Nanobody mutations at a helical surface of a TIGR00268 family protein

The nanobody covered a mostly helical surface of its target, a TIGR00268 family protein, where charged and polar side chains lay alongside leucines and an isoleucine. All structures and binding outcomes described here came from computation, and none from experiment.

Target sequence: MVEMAEDHLKSLGLKQVRVRVHGSVARIEVLEEELEKVLLSRNRIAKELKKAGFKYIALDLQGFRSGSMNEVL

Starting nanobody: QVQLVESGGGSVQAGGSLRLSCAASGQTDSIEQFGWFRQAPGKEREGVAALLRDEGPTYYADSVKGRFTVSLDNAKNTVYLQMNSLKPEDTALYYCAASSKFLLITLDPSSYSYWGQGTQVTVSA

Backbone model:
């Protein structure tokens, strides 16, 4: 469930997050300014998303861009 | 409960160094992240450095990158802040903080539940 995965990531302190599902892979989109914190905290993110049932966790290096958040929310 | 006690503050001339210590006691196994914060008179508290307990990732405010280093001695439950190349604008009351919440690394003070009483750092020109 994508909503549960996004809720888990928000509980870790991410302000805006989207999870795109590709089979057993979760591809995470975050604000560009949060990319560094996500990479530094990658073990915690992986732990939470593996609890949600994903086998692989990917970070979208392009992140969210200005204006695109309104289309996804 | 977790108690935090800072030490190592003092006065130093610009360009000098200081090492702050923060001894944690109580239910220290519950701590997930440590942070150093500072507050100058008339200003809001700002994050300086953070350290995740597991594996030790660190994160710094831009104003201190390359000059300050945060570290953890797990055996002593003690967090350190090595401050090099100190500037007068580093003058502040420095606080140690801890969070027992499983969070991403952060310099947001609202994410921290336990706080020390602070130790004063004064840097003269």
């Amino acid at each position: 469930m994508v909503e549960m995965a996004e809720d888990h990531l928000k509980s870790l302190g991410l302000k805006q997050v989207r999870v795109r599902v590709h089979g057993s892979v979760a591809r995470i989109e975050v604000l560009e300014e949060e990319l560094e914190k996500v990479l530094l905290s990658r073990n915690r993110i992986a732990k939470e998303l593996k609890k949600a049932g994903f086998k692989y966790i990917a970070l979208d290096l392009q992140g969210f861009r200005s204006g695109s958040m309104n289309e996804v929310l | 409960q977790v108690q935090l006690v800072e030490s190592g503050g003092g006065s130093v001339q610009a360009g000098g160094s200081l090492r702050l210590s923060c001894a944690a006691s109580g239910q220290t196994d519950s701590i997930e992240q440590f942070g150093w914060f500072r507050q100058a008179p008339g200003k809001e508290r700002e994050g300086v450095a953070a350290l995740l307990r597991d594996e030790g990732p660190t994160y710094y405010a831009d104003s201190v990158k390359g000059r300050f280093t945060v570290s953890l001695d797990n055996a002593k439950n003690t967090v350190y802040l090595q401050m090099n190349s100190l500037k007068p604008e580093d003058t502040a009351l420095y606080y140690c903080a801890a969070s027992s919440k499983f969070l991403l690394i952060t310099l947001d003070p609202s994410s921290y539940s336990y706080w020390g009483q602070g130790t004063q750092v004064t840097v003269s020109a």

Residues were numbered sequentially along each chain, without an antibody numbering scheme. All mutations were in the nanobody, and target residues are identified as such. Each variant was built on and compared with the reference, the best design up to that point.

Variant 1 carried Leu52→Lys + Arg53→Asn + Leu103→Ile. In CDR2, Leu52 had packed against target Ser41 and Arg44, and Arg53 had grazed that arginine. In CDR3, Leu103 had contacted target Leu12 and hydrogen-bonded through its backbone to target Arg44. There was reason to expect weaker binding from this set. No reliable pose emerged. A lysine beside the target arginine may have been repelled, although the three effects could not be separated.

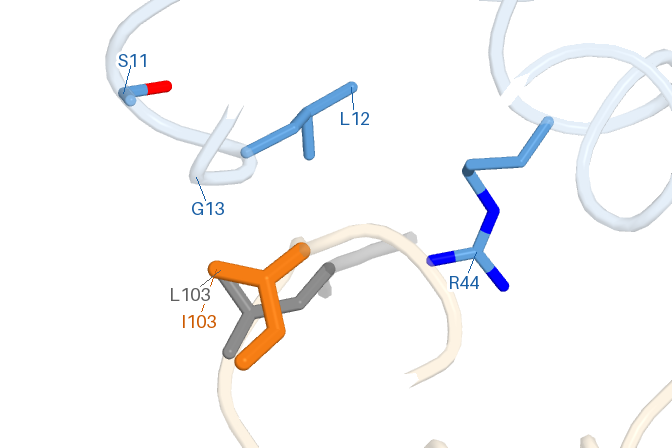
Leu103→Ile near target Ser11, Leu12, Gly13 and Arg44, with the old side chain in gray, the new one in orange and target residues in blue. These views use one predicted model apiece and draw its polar contacts as dashes; the description keeps to bonds found in a majority of the models.

Variant 2 combined Tyr59→Asp + Ile105→Trp. Tyr59 in CDR2 had rested on target Glu36, Lys37 and Leu40, while Ile105 in CDR3 had packed on the latter two and formed a backbone hydrogen bond to target Ser41. The pair appeared to hurt predicted binding, and the complex could not be modelled with confidence. Aspartate plausibly offered too little packing surface, and tryptophan too much bulk.

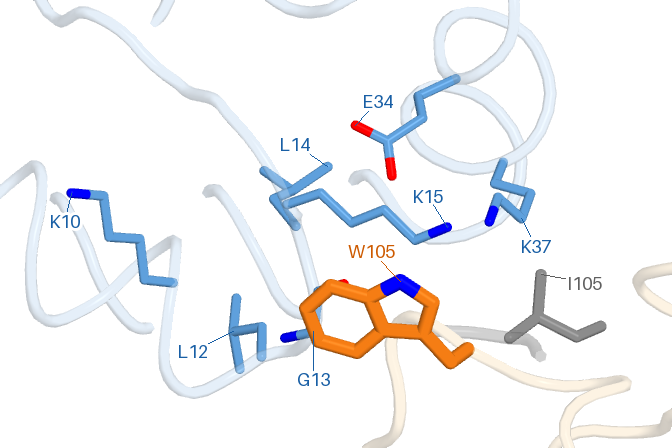
Ile105→Trp, overlaid on the reference pose, near target Leu12, Leu14, Glu34 and Lys37.

Variant 3 introduced Asp54→Val + Thr58→Leu in CDR2. Asp54 had formed a salt bridge with target Arg44, and Thr58 had only brushed target Leu40. Relative to the reference, the variant was predicted to be a poorer binder. Its placement was uncertain, but valine cannot pair with a charge, making the missing salt bridge a likely contributor.

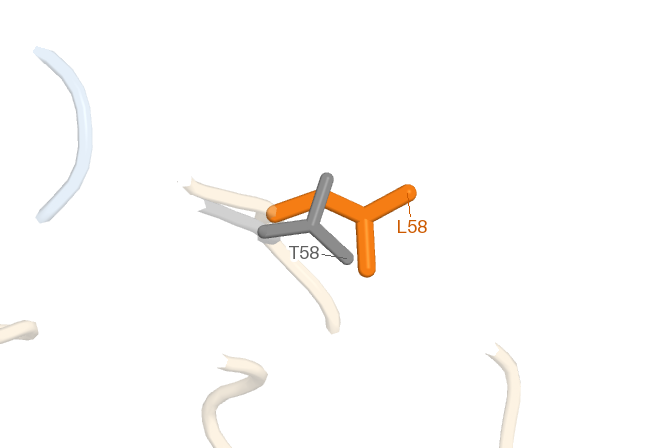
Thr58→Leu, with no target residue close enough to be drawn.

Variant 4 carried Phe102→Asp + Leu103→Glu + Leu104→Thr in CDR3. All three original residues had packed on target Leu12. Phe102 had also covered target Arg44 and Glu48, and Leu104 had reached target Leu14, Ser41 and Ile45 while sharing a backbone hydrogen bond with target Leu12. These mutations were expected to weaken binding. No dependable pose was found, perhaps because a nonpolar patch now faced two charges and a hydroxyl that would be costly to bury.

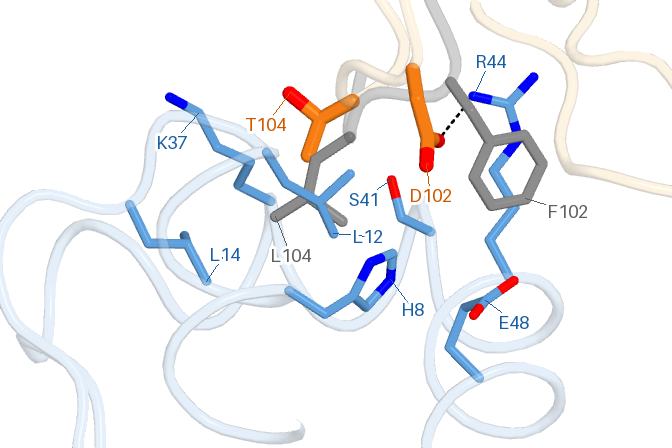
Leu104→Thr and Phe102→Asp near target Leu12, Leu14, Ser41, Arg44 and Glu48.

Variant 5 paired Phe102→Gln + Ile105→Glu, replacing the ring on target Leu12, Arg44 and Glu48 and the branched chain on target Lys37 and Leu40. The pair seemed to harm modelled binding, and the binding mode was unresolved. Glutamate could in principle have paired with the target lysine, but any such benefit was presumably outweighed by lost hydrophobic packing.

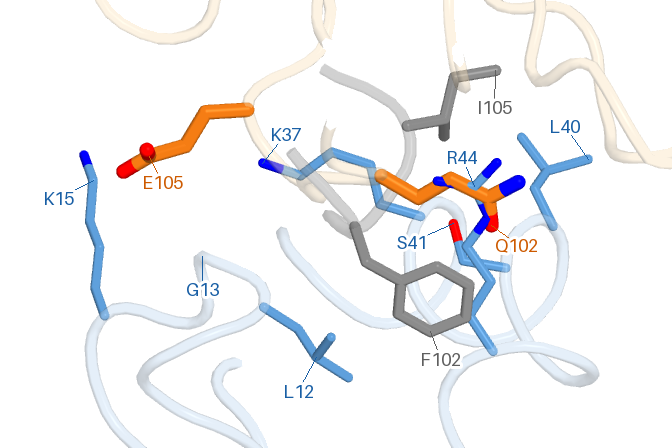
Phe102→Gln and Ile105→Glu, overlaid on the reference pose, near target Leu12, Lys37, Leu40, Ser41 and Arg44.

Variant 6 carried Pro57→Gln + Tyr59→Lys in CDR2. Pro57 had made marginal contact with target Leu40, and Tyr59 had spanned target Glu36, Lys37 and Leu40. The predictions placed this variant below the reference as a binder and gave no trustworthy pose. A flexible lysine may have been a poor substitute for the flat ring, particularly next to target Lys37.

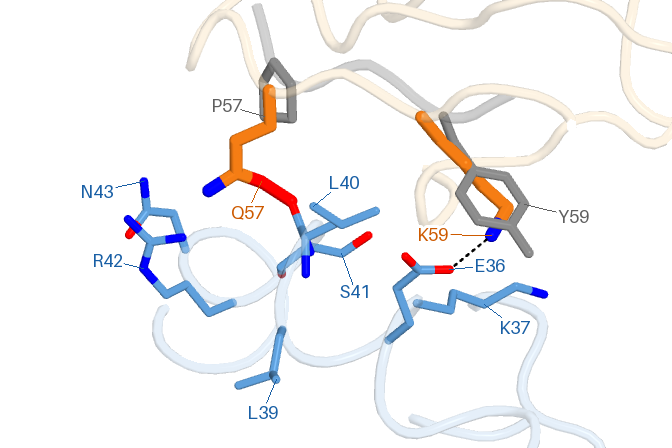
Tyr59→Lys and Pro57→Gln near target Glu36, Lys37, Leu40 and Asn43.

Variant 7 combined Tyr59→Gln + Leu104→Val + Ile105→Phe. Tyr59 and Ile105 had shared target Lys37 and Leu40, and Leu104 had lain against target Leu12, Leu14, Ser41 and Ile45. Weaker binding was to be expected from this combination. The nanobody could not be placed reliably. Both CDR3 positions stayed hydrophobic, so their shape may have mattered, although losing the tyrosine could also explain the result.

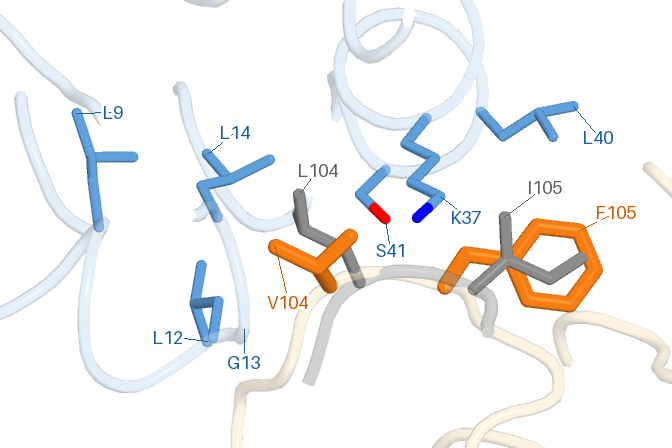
Leu104→Val and Ile105→Phe near target Leu12, Leu14, Lys37, Leu40 and Ser41.

Variant 8 made the single CDR2 mutation Glu55→Asp, at a residue that had scarcely reached target Asn43. It appeared to help predicted binding and became the reference. Asp55 packed against target Asn43 and formed a hydrogen bond with it. With the same charge and one methylene fewer, aspartate probably held its carboxylate in a better position for the amide.

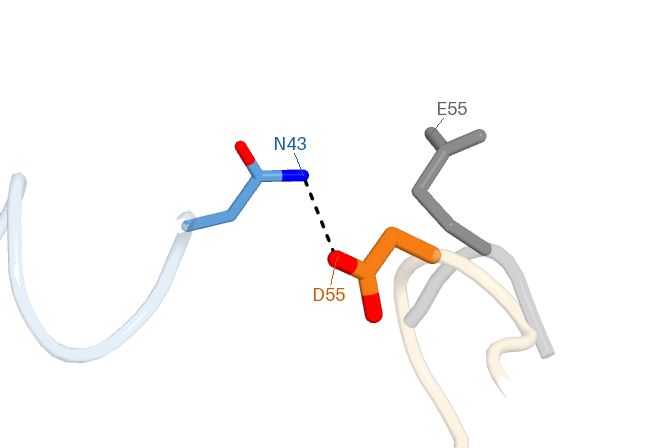
Glu55→Asp beside target Asn43.

Variant 9 carried Glu32→Gln + Leu52→Tyr. Glu32 in CDR1 had held target Arg44 through a salt bridge and a backbone hydrogen bond, and Leu52 had packed on target Ser41 and Arg44. Against the new reference, this was predicted to be a far poorer binder. No convincing pose was obtained. Glutamine removed a charge partner of the arginine, and tyrosine may have crowded it.

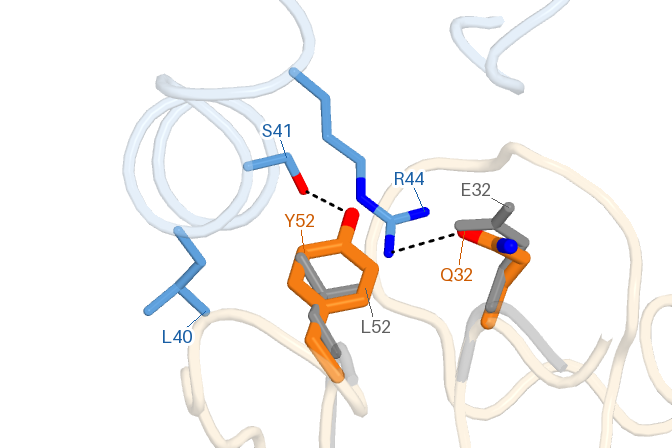
Leu52→Tyr and Glu32→Gln near target Leu40, Ser41 and Arg44.

Variant 10 introduced Asp55→Ser + Lys101→Tyr. Asp55 had hydrogen-bonded to target Asn43, while Lys101 in CDR3 had only skimmed target Arg44. There were grounds to expect much weaker binding, and the modelled arrangement was unreliable. Serine may have lost the hydrogen bond, but earlier references had lacked it too, so the tyrosine could also have contributed.

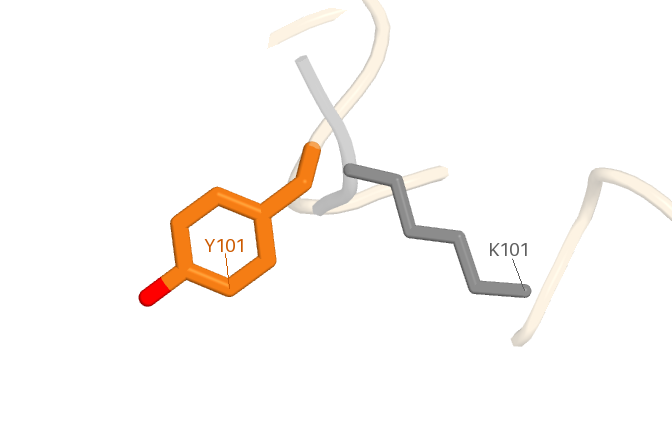
Lys101→Tyr, overlaid on the reference pose, with no target residue near enough to be shown.

Variant 11 combined Leu104→Ile + Ser110→Lys in CDR3. Leu104 had packed on target Leu12, Leu14, Ser41 and Ile45, whereas Ser110 had no persistent target contact. The pair seemed to improve modelled binding and was carried forward. Ile104 kept the backbone hydrogen bond to target Leu12 and packed on the other three residues. Lys110 made no steady contact, but framework Lys65 gained a salt bridge with target Glu36. A subtle shift in docking may have helped, though neither mutation could be credited alone.

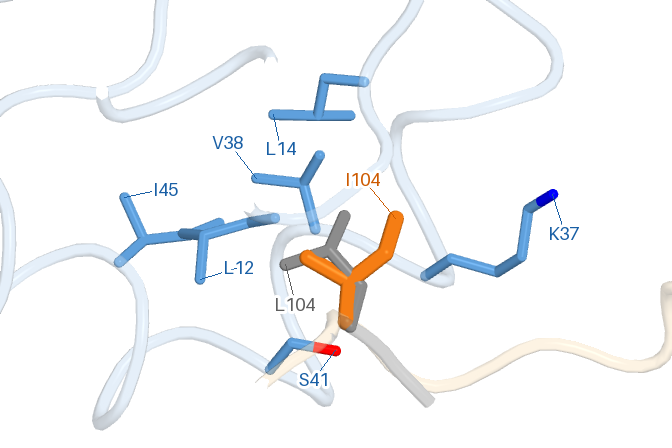
Leu104→Ile among target Leu12, Leu14, Ser41 and Ile45.

Variant 12 carried Glu32→Gln + Gln33→Ala + Phe102→Tyr. Glu32 had paired with target Arg44, its CDR1 neighbor Gln33 had no stable contact, and Phe102 had covered target Leu12, Arg44 and Glu48. Compared with the reference, the variant was computed to bind far more poorly and lacked a credible pose. It shared the neutralized Glu32 with variant 9, which suggested a role for that charge without clearing the other mutations.

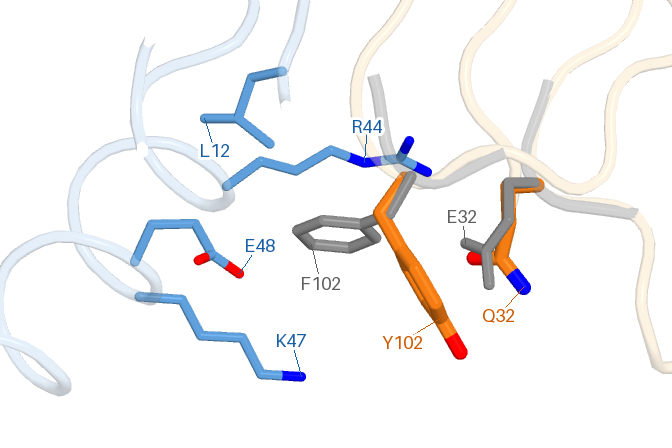
Phe102→Tyr and Glu32→Gln, overlaid on the reference pose, near target Leu12, Arg44, Lys47 and Glu48.

Variant 13 paired Ser100→Thr + Phe102→Pro in CDR3. Ser100 had no regular contact with the target, and Phe102 had lain across target Leu12, Arg44 and Glu48. The mutations were expected to make binding weaker. Thr100 likewise made no steady contact, Pro102 only grazed target Leu12 and Arg44, and nanobody Leu52 lost its packing on the arginine. Proline was probably too small to replace the aromatic ring.

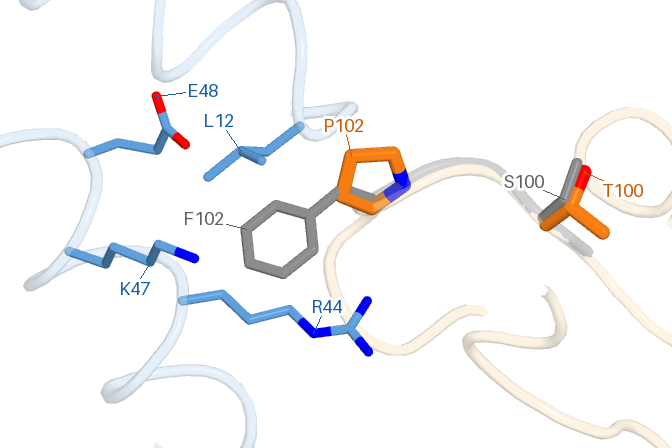
Phe102→Pro and Ser100→Thr near target Leu12, Arg44, Lys47 and Glu48.

Variant 14 introduced Pro57→Val + Thr58→Tyr + Tyr59→Arg. In this reference Pro57 had packed on target Leu40, Thr58 had brushed it, and Tyr59 had covered it along with target Glu36 and Lys37. The set appeared to damage predicted binding severely, leaving no well-defined pose. Arginine may have been repelled by the target lysine, and the bulkier residue 58 may have disturbed the strand.

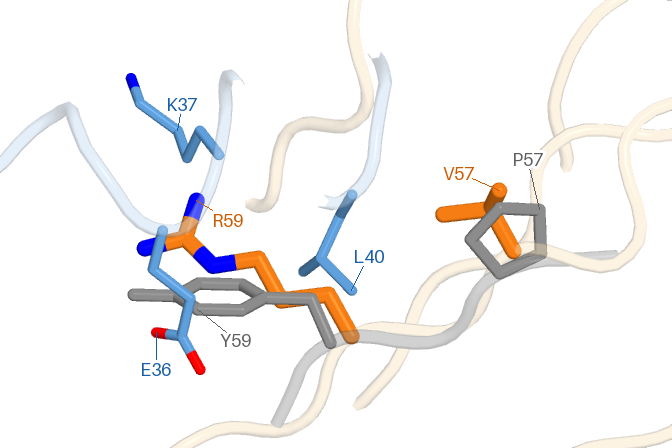
Tyr59→Arg and Pro57→Val near target Glu36, Lys37 and Leu40.

Variant 15 carried Asp29→Ser + Leu103→Thr. Asp29 in CDR1 had no lasting contact, while Leu103 had packed on target Leu12 and made a backbone hydrogen bond to target Arg44. Relative to the reference, this was a better predicted binder, and it took over that role. Thr103 preserved both interactions and Ser29 made no steady contact. The contacts did not explain the gain, but indicated that position 103 did not require a large hydrophobic side chain.

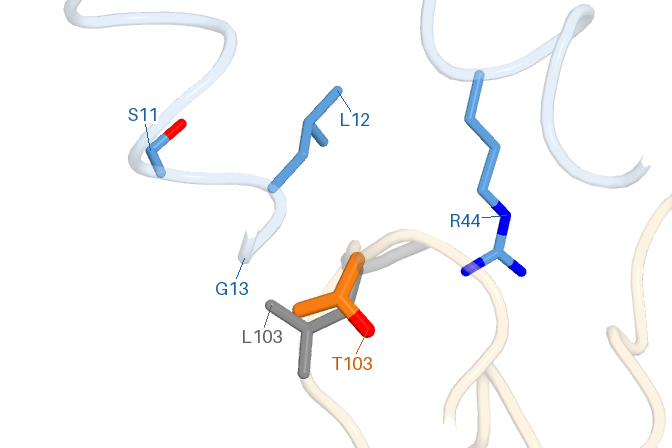
Leu103→Thr near target Ser11, Leu12, Gly13 and Arg44.

Variant 16 combined Glu32→Met + Ile104→Val. Glu32 had been salt-bridged to target Arg44, and Ile104 had packed on target Leu14, Ser41 and Ile45. There was reason to expect much weaker binding. Met32 kept the backbone hydrogen bond and packed on the arginine but could not form the salt bridge, while Val104 retained the partners of isoleucine. The lost charge pair was the likelier cause, although valine may also have filled its site less well.

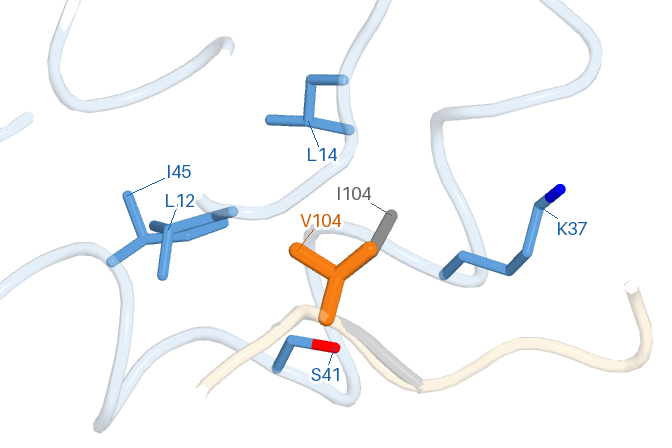
Ile104→Val among target Leu12, Leu14, Ser41 and Ile45.

Variant 17 carried Arg53→Thr + Pro57→Ala + Thr58→Ile. Arg53 had grazed target Arg44, Pro57 had packed on target Leu40, and Thr58 had brushed that leucine. The set seemed to benefit modelled binding and became the reference. Each new residue kept its predecessor's contact, and nanobody Asp54 gained packing on target Arg44. Removing a nearby positive charge may have let the loop settle closer to the arginine, though that mutation was not tested alone.

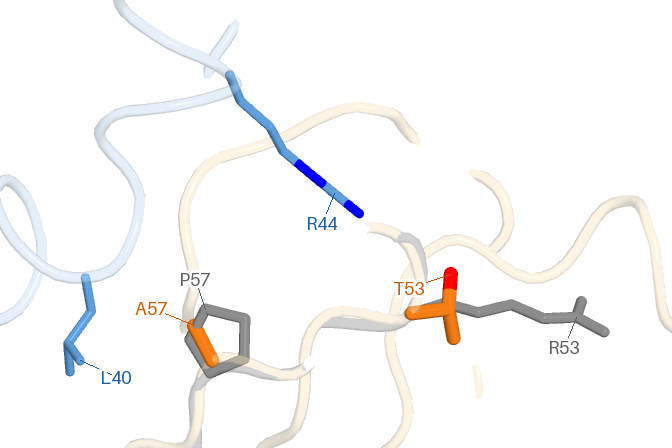
Pro57→Ala and Arg53→Thr near target Leu40 and Arg44.

Variant 18 introduced Leu52→Asp + Lys101→Gly. Leu52 had packed on target Ser41 and Arg44, and Lys101 had lightly touched the arginine. Against the reference, the variant was predicted to be a much poorer binder. Asp52 formed a salt bridge with target Arg44 and Glu32 gained packing on it, while Gly101 made no steady contact. However, Asp54 lost its salt bridge and packing, and Thr103 its backbone hydrogen bond, to the same arginine. The added carboxylate may have drawn it away from its established partners, and glycine may have loosened CDR3.

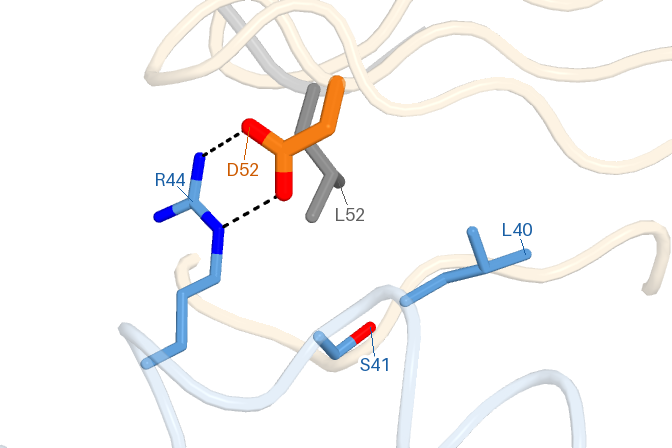
Leu52→Asp near target Leu40, Ser41 and Arg44.

Variant 17 was therefore the best design overall, with a confidently modelled interface and far better predicted binding than the start. It had accumulated Asp29→Ser + Arg53→Thr + Glu55→Asp + Pro57→Ala + Thr58→Ile + Leu103→Thr + Leu104→Ile + Ser110→Lys.

Final nanobody: QVQLVESGGGSVQAGGSLRLSCAASGQTSSIEQFGWFRQAPGKEREGVAALLTDDGAIYYADSVKGRFTVSLDNAKNTVYLQMNSLKPEDTALYYCAASSKFTIITLDPKSYSYWGQGTQVTVSA

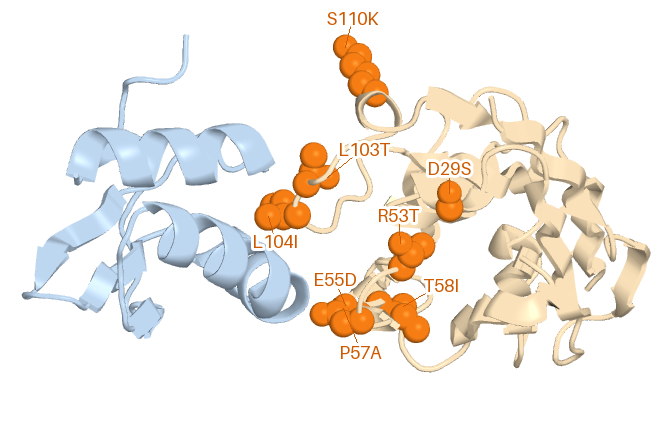
The whole final complex, with the target in pale blue, the nanobody in pale orange and side chains that differ from the start as orange spheres.

Since most mutations were tested in groups, preferences at individual positions remained inferences. The predictions favored a binder organized around target Arg44, with acidic side chains at nanobody positions 32 and 54, leucine at 52, phenylalanine at 102 and a backbone hydrogen bond from 103, where threonine sufficed. They favored isoleucine at 104 against target Leu12, Leu14, Ser41 and Ile45, and isoleucine at 105 with tyrosine at 59 over target Lys37 and Leu40, where alanine at 57 also packed. At the margins, Asp55 suited target Asn43 and framework Lys65 paired with target Glu36. The predictions argued against removing either acidic partner of the target arginine, placing a charge at 52, replacing Tyr59 or Phe102, shortening residue 104, or making residue 105 aromatic or charged.